The binder covered a surface of loops, strands and helical residues, mixing acidic and aromatic side chains, on a Marinimicrobium polyketide cyclase/dehydrase/lipid transport protein. All structures and binding outcomes here were computed, not measured.

Target sequence: MLFFDTEYLIRRPLTDVFSCLSDFQRYLMQLPEFYGAHLTTDDSSIAPGKVYWISVPEADYAYRTRLELIEVCSPERLVYDYQYTALENDTPLSAKEGPMPWDRARVALTCSACEEGTRVSAQMWVFGVQGFLARWKVNALKTTSARAQKSANDNMVRVIENLLDDSAADR

Starting antibody Fv: VH: QVQLVQSGAEVKKPGASVKVSCKASGYFFIFDFIHWVRQAPGQGLEWMGRIIYVDGRTKYAPRLQDRVTMTRDTSTSTVYMELSSLRSEDTAVYYCARYGTGDYRYWGQGTTVTVSS VL: DVVMTQSPLSLPVTLGQPASISCKSSQSLLRSDGRTYLNWFQQRPGQSPRRLIYEVSKRSSGVPDRFSGSGSGTDFTLKISRVEAEDVGVYYCMQSIQLPFTFGQGTRLEIK

Predicted starting complex, target first:
Amino acid sequence: MLFFDTEYLIRRPLTDVFSCLSDFQRYLMQLPEFYGAHLTTDDSSIAPGKVYWISVPEADYAYRTRLELIEVCSPERLVYDYQYTALENDTPLSAKEGPMPWDRARVALTCSACEEGTRVSAQMWVFGVQGFLARWKVNALKTTSARAQKSANDNMVRVIENLLDDSAADR
Amino acid sequence: QVQLVQSGAEVKKPGASVKVSCKASGYFFIFDFIHWVRQAPGQGLEWMGRIIYVDGRTKYAPRLQDRVTMTRDTSTSTVYMELSSLRSEDTAVYYCARYGTGDYRYWGQGTTVTVSS
Amino acid sequence: DVVMTQSPLSLPVTLGQPASISCKSSQSLLRSDGRTYLNWFQQRPGQSPRRLIYEVSKRSSGVPDRFSGSGSGTDFTLKISRVEAEDVGVYYCMQSIQLPFTFGQGTRLEIK
């Protein structure tokens, strides 16, 4: 089930943009949506099958997200999966008690060069949406997400451009 | 980038209820924790509870648990706090805050609730 | 509940001089993840609170480096190296290790 389909422009070269977008440790925790979150991974190279864990710790409640790279085709395509788990008092909640009306999401980023820089096309699909109530919840979330999408895109563009500018200044 | 805008001041009689709204000018992110904190005149800060935006799960301060209800409406990017059986001690400024990380500084402007006979 | 105790409760300071505020918790704020869940907030007159410091010593974005936090376990300190006129207000410590979150009583900083 398609959840969002959006596009944004990063005014930087294609190879630099893709290198940054495929390296979650560089930018993900700088997004306002993830401030204070904890990102962990191993020392393996950025390739299909690499797993990241995102934890958003709070007193008696935490999100734990498994993020897995599915495709890394430089400089054009990045695909990754999200799976959400919530914990209450260190006890994993069941999938039915989880925060999302779906079991798994897949994000696909397609990057292309253009005159102004790099155009990024982003789509997200959600899986394991079962029953009328779950479908209704997904549609409600799509409406809210669509209103927020421009701001989220602007955050992504700002963070990536700033990171690339800082790296260029170091040379 | 995100501003939290709260509903206007309220004057209530003892025993009534009040419902304060807190709206993001952009959006609430689905993993946002929205906290409510109040401050009586000339007093310190008291944590009232929090709601998890994505699923509506709540936790309340034990002192208020029987009287406070927090809800959200994802279609309007709005969180609500309702306090029932109001007492004069509930006279305070009520703040919503996006909390859950170290770097977010988004607090609502505050909503003055006055409870008087 | 975790009790947070601040001292002093009133802090008159000469402009340009240092200020120091103490906060003590009734239990350790160190969690098993190696992080210590102690925060400092500033409330200027007529304004909403804002967070200055998180995890004992980490400054929030846009907070001047004249603000510094230190401490461990149950004893914590906020320091202002040179007090400026804009620093007038009430300062609160807060624990976020467990619910309910609890604040210290507040320290009113004034220019004498």

H: and L: mark heavy- and light-chain residues, target residues carry no prefix, and numbering is sequential along each chain. The parent sequence means the best design at the start of a round.

In round 1, L:S96L with L:Q98V was predicted to make a poorer binder than the parent sequence. Both original CDR-L3 residues only grazed A59. The variant could not be placed reliably, so contacts did not explain the loss.

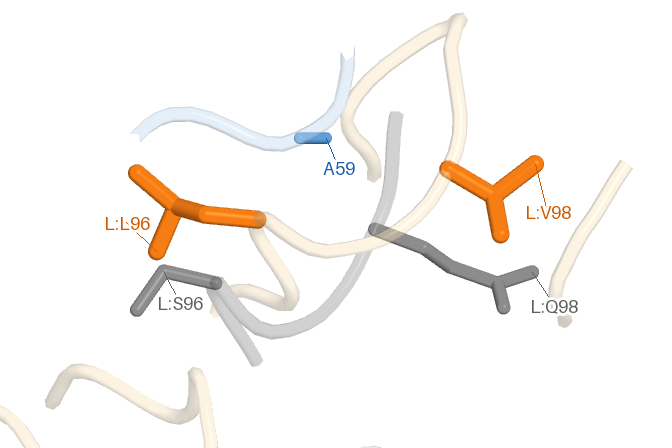
L:S96L and L:Q98V are shown near A59, with old side chains gray, new ones orange and target residues blue. The close-ups each come from a single predicted structure, whose polar contacts are dashed; the text follows the consensus of the predictions, so the two can differ.

Round 2's H:R50S and H:K59E variant fell far short of the parent sequence in predicted binding. In CDR-H2, H:R50 had formed a salt bridge with D60, and H:K59 with D60 and E88. No dependable pose emerged, but removing positive charges and adding a negative one probably suited this acidic patch badly.

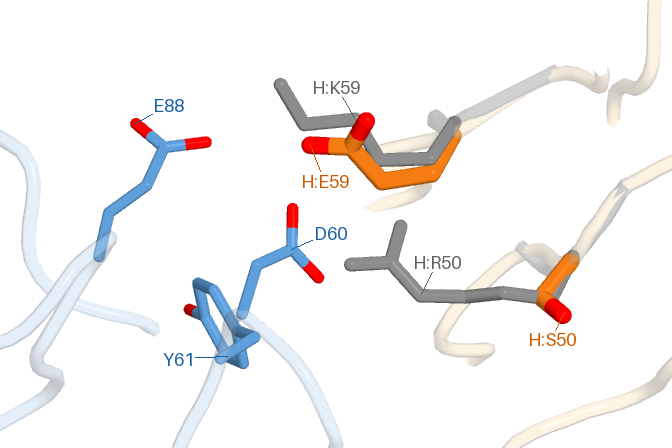
H:R50S and H:K59E are overlaid on the earlier pose beside D60, Y61 and E88.

In round 3, H:T101R with H:Y104I seemed to hurt modelled binding. In CDR-H3, H:T101 had rested against Y35 and hydrogen-bonded to its backbone, while H:Y104 had no consistent contact. Arginine may have been too bulky, though the variant's placement was uncertain.

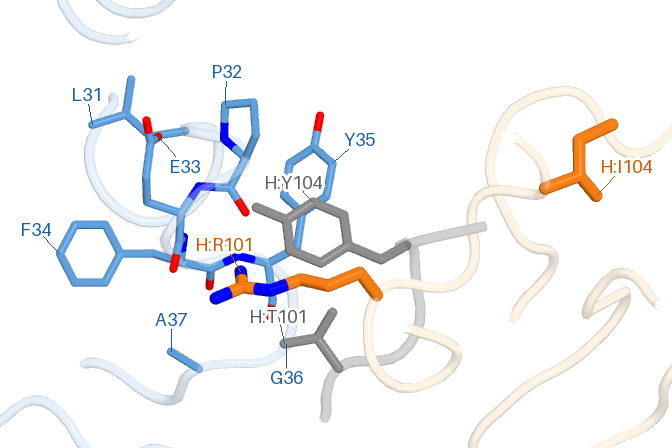
H:T101R and H:Y104I are overlaid on the earlier pose beside target residues L31 through A37.

With H:F29N and H:K59R in round 4, the binder was expected to bind far worse. H:F29 in CDR-H1 had no stable target contact, and arginine kept the charge behind H:K59's salt bridges. Without a reliable pose, disturbed loop packing was only a possible explanation.

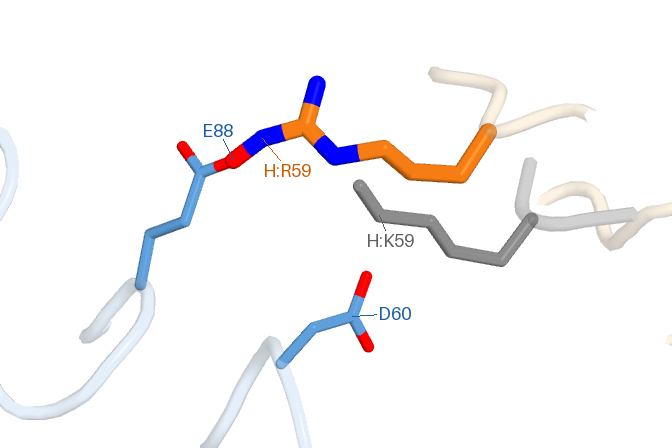
H:K59R is shown with D60 and E88.

Round 5 paired H:Y27Q with L:I97V, and predicted binding deteriorated. H:Y27 in CDR-H1 had hydrogen-bonded to E33 and lain against helical A148 and S151, whereas L:I97 merely brushed A59. Losing the ring was a plausible cause, but the new contacts were unresolved.

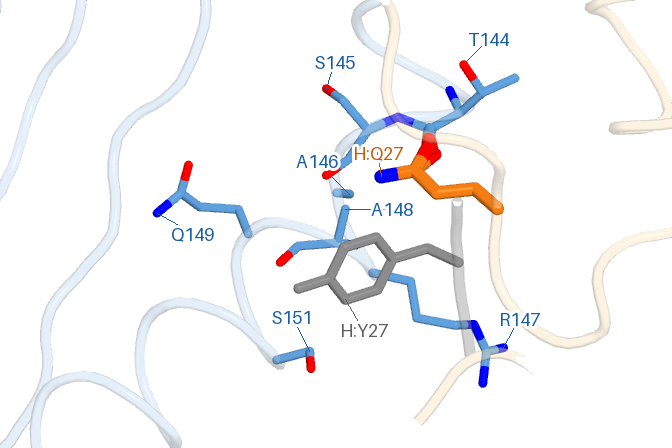
H:Y27Q is shown near T144, A148 and S151.

After H:F29K and L:S96Y in round 6, the complex was predicted to form far less readily. Neither original residue had much target contact, and no trustworthy pose resulted. Lysine in place of a hydrophobic ring may have unsettled CDR-H1, or tyrosine may have crowded CDR-L3.

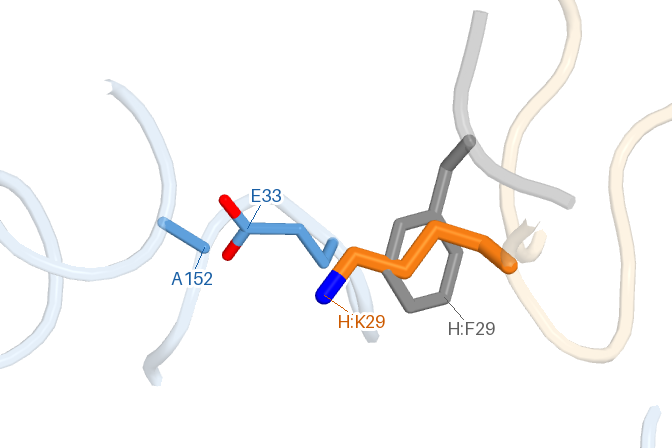
H:F29K is shown with E33 and A152.

In round 7, H:F29R with H:R50W was predicted to leave a much poorer binder. Its pose was uncertain, but tryptophan could not keep H:R50's salt bridge to D60. Polar replacements of H:F29 had repeatedly accompanied large losses, suggesting a structural role, although none was tested alone.

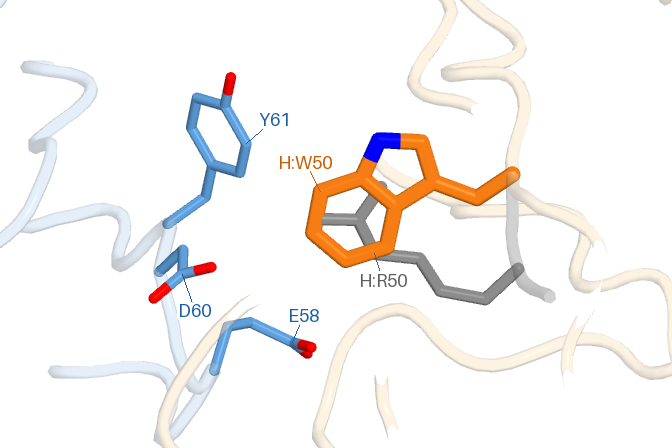
H:R50W is shown with E58, D60 and Y61.

Round 8's H:T101G and L:R35Y variant outperformed the parent sequence in predicted binding and was carried forward. Glycine gave up threonine's packing and made a backbone-to-backbone hydrogen bond with Y35, perhaps because it could approach closely. In CDR-L1, L:Y35 lay against H38, to which arginine had hydrogen-bonded. L:E55 gained a hydrogen bond to H38, and L:Y37 met P57. Either substitution could have driven the gain.

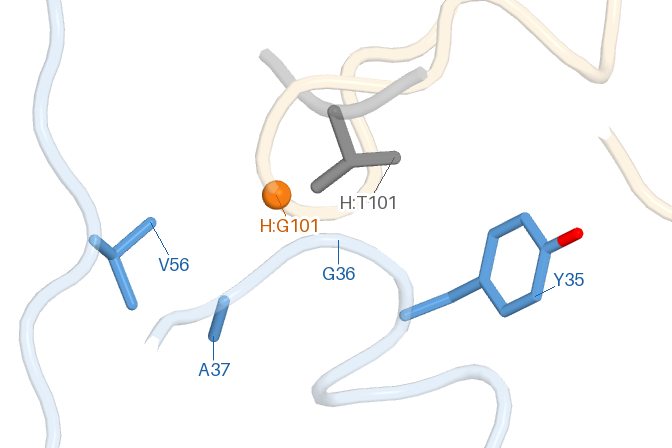
H:T101G is shown with Y35, G36, A37 and V56.

In round 9, H:Y104L with L:S60D seemed to help modelled binding greatly, and both were kept. H:Y104 had only skimmed E58, and leucine made no lasting contact. In CDR-L2, aspartate touched and hydrogen-bonded to Y35, which serine had not engaged; a carboxylate is a good partner for a tyrosine hydroxyl. Elsewhere, H:Y27 left A148 and S151 to join H:V2 against P32, the H:G26 backbone bonded to N155, and H:D103 left Y35. The benefit could not be assigned to one substitution.

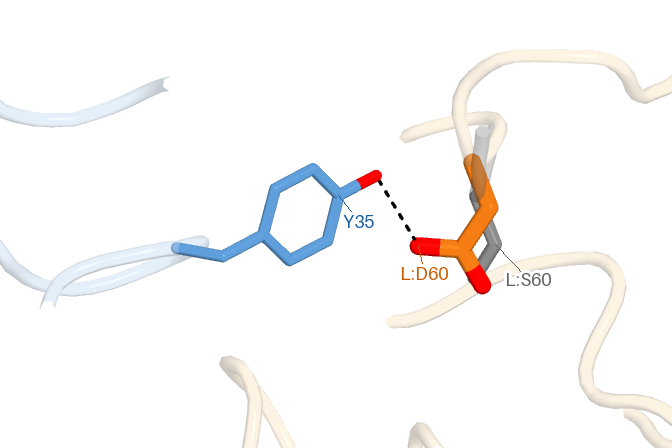
L:S60D is shown with Y35.

With H:F28N and H:Y99W in round 10, the binder was expected to bind better, and this became the parent sequence. H:N28 kept the backbone hydrogen bond and packing with E33 but released S145, A148 and A152, while H:F29 picked up A148. In CDR-H3, tyrosine had contacted V56 and P57; tryptophan spanned G36, A37 and V56 and hydrogen-bonded to the P57 backbone. Its broader ring plausibly suited these small residues, though its effect was not isolated.

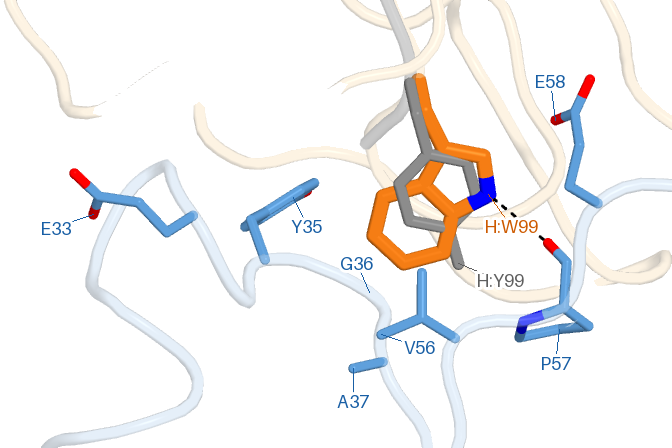
H:Y99W is shown with G36, A37, V56 and P57.

Round 11 combined H:W99Y with H:R105A, and predicted binding held about steady, so the parent sequence stayed. Tyrosine retained only V56, alanine lost arginine's contact with Y35, and H:F29 left A148. A salt bridge from H:R50 to D60 and contact between L:F101 and A59 may have compensated.

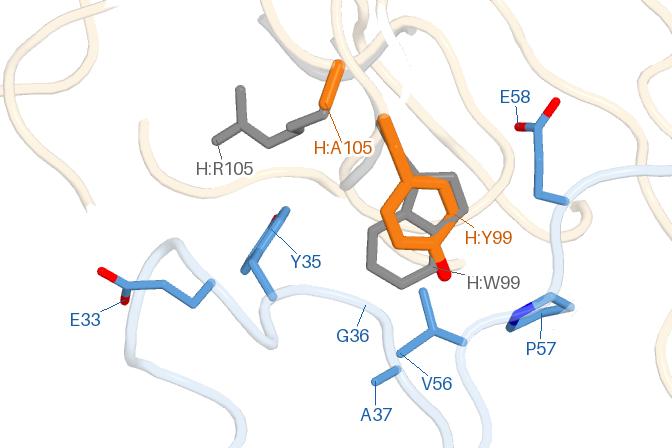
H:W99Y and H:R105A are shown with Y35, G36, A37 and V56.

After H:F29W and L:Y37W in round 12, the complex was predicted to form about as readily, and neither was retained. H:W29 covered T144 and A148 as phenylalanine had, while L:W37 kept P57 and added H38. Among other shifts, H:I30 replaced H:Y53 against T144. Both sites apparently tolerated a larger aromatic ring.

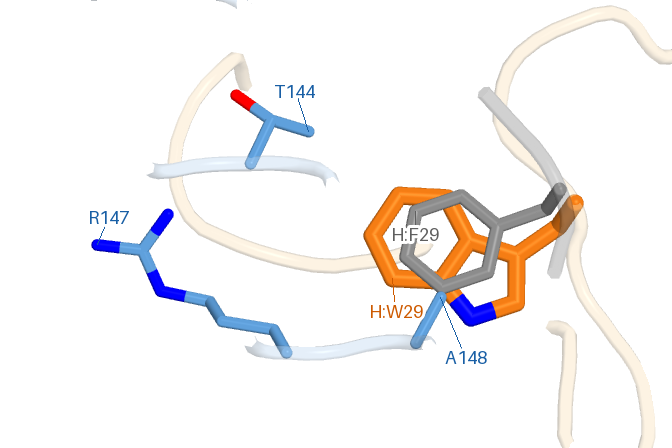
H:F29W is shown with T144, R147 and A148.

In round 13, H:G26Y with H:Y27T was predicted to give a far weaker binder. H:Y26 reached P32 and hydrogen-bonded to E33 but lost glycine's backbone bond to N155. Threonine gave up P32 and scarcely reached A148. H:V2 also left P32 and H:N28 lost its bond to E33, suggesting that the start of CDR-H1 had been distorted.

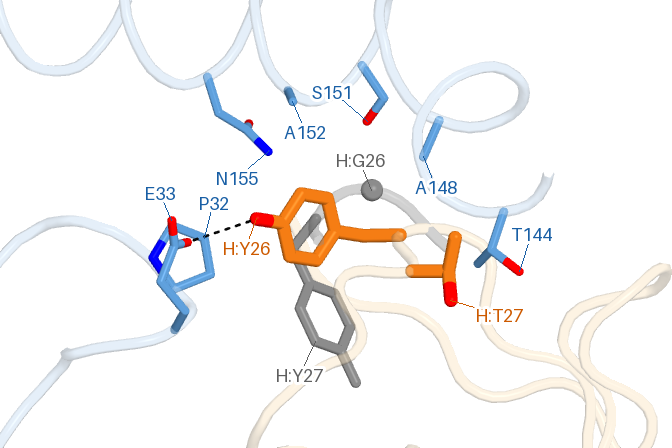
H:G26Y and H:Y27T are shown with P32, E33, A148 and N155.

Round 14's H:Y53T and H:W99H variant badly underperformed the parent sequence in computed binding. Threonine in CDR-H2 lost tyrosine's contact with T144, and histidine held none of tryptophan's contacts. CDR-H1 packing against P32, E33 and T144 also receded. The smaller side chains probably left gaps that new contacts elsewhere could not offset.

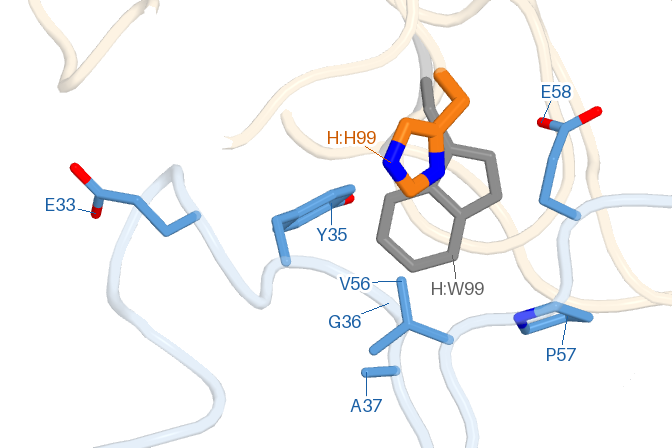
H:W99H is shown with G36, A37, V56 and P57.

In round 15, H:W99Y with L:Y35R appeared to hurt predicted binding. Tyrosine kept the hydrogen bond to the P57 backbone but shifted from G36, A37 and V56 onto P57 and E58. Arginine still touched H38 and added a hydrogen bond, while H:G101 lost its bond to Y35. Since H:W99Y had been tolerated in round 11, L:Y35R was the likelier cause, though that comparison included H:R105A.

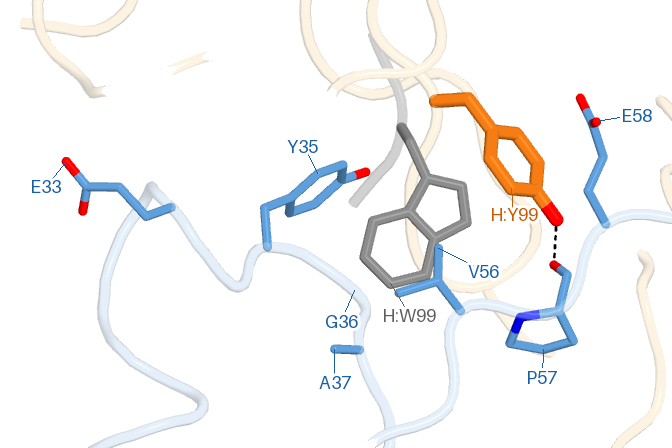
H:W99Y is shown with V56, P57 and E58.

With L:Y35R and L:L99Y in round 16, the binder was expected to bind far worse. Arginine again bonded to H38, and tyrosine in CDR-L3 kept leucine's A59 contact while touching and hydrogen-bonding to E58. However, H:R50 lost its packing with E58, H:F31 with Y63, and H:F29 with A148. The added polar contacts may have come at the expense of overall fit.

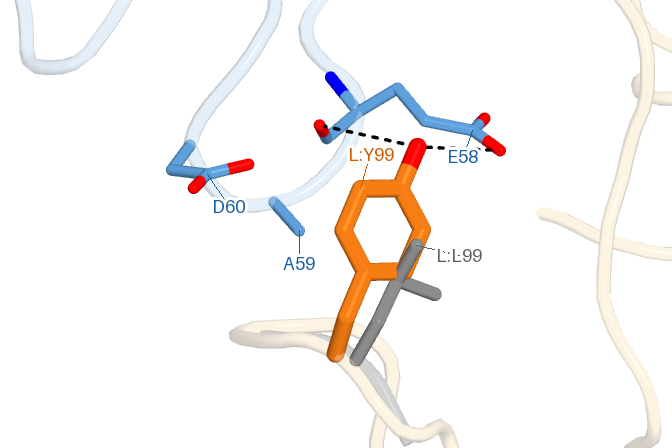
L:L99Y is shown with E58, A59 and D60.

The round 10 design ranked best overall, with predicted binding far better than the start and a confidently modelled interface. It carried H:F28N, H:Y99W, H:T101G, H:Y104L, L:R35Y and L:S60D.

Final sequence: VH: QVQLVQSGAEVKKPGASVKVSCKASGYNFIFDFIHWVRQAPGQGLEWMGRIIYVDGRTKYAPRLQDRVTMTRDTSTSTVYMELSSLRSEDTAVYYCARWGGGDLRYWGQGTTVTVSS VL: DVVMTQSPLSLPVTLGQPASISCKSSQSLLRSDGYTYLNWFQQRPGQSPRRLIYEVSKRDSGVPDRFSGSGSGTDFTLKISRVEAEDVGVYYCMQSIQLPFTFGQGTRLEIK

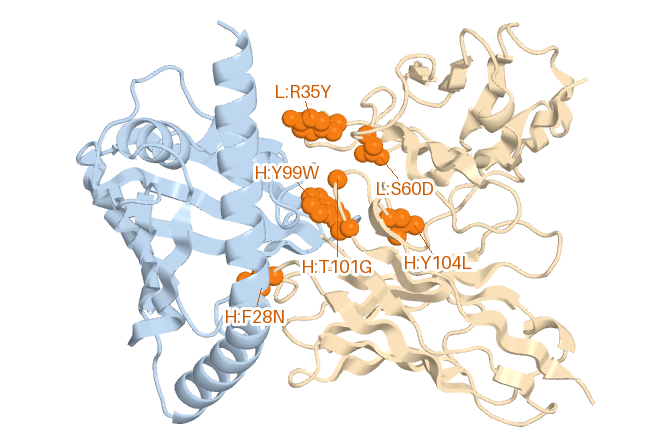
The final complex is shown with the target pale blue, the binder pale orange and side chains differing from the start as orange spheres.

Because substitutions came in pairs, the preference at each position remained an inference. The predictions favored close coverage of Y35 through H38: glycine at H:101 for backbone pairing, aspartate at L:60 beside Y35, tyrosine at L:35 against H38, and a large aromatic at H:99 against V56, with tryptophan in the best design and tyrosine sometimes sufficient. In CDR-H1, they favored glycine at H:26 near N155, tyrosine at H:27 against P32, and an aromatic at H:29 against T144 and A148. H:F31 and H:F33 covered the tyrosine patch around Y63 but were never varied. H:R50 and H:K59 were best left intact near the acidic stretch around E58 and D60. The predictions disfavored variants that removed those positive charges, made H:29 polar, shrank H:53 and H:99 together, or put bulkier residues at H:101 or L:99, even when new hydrogen bonds appeared.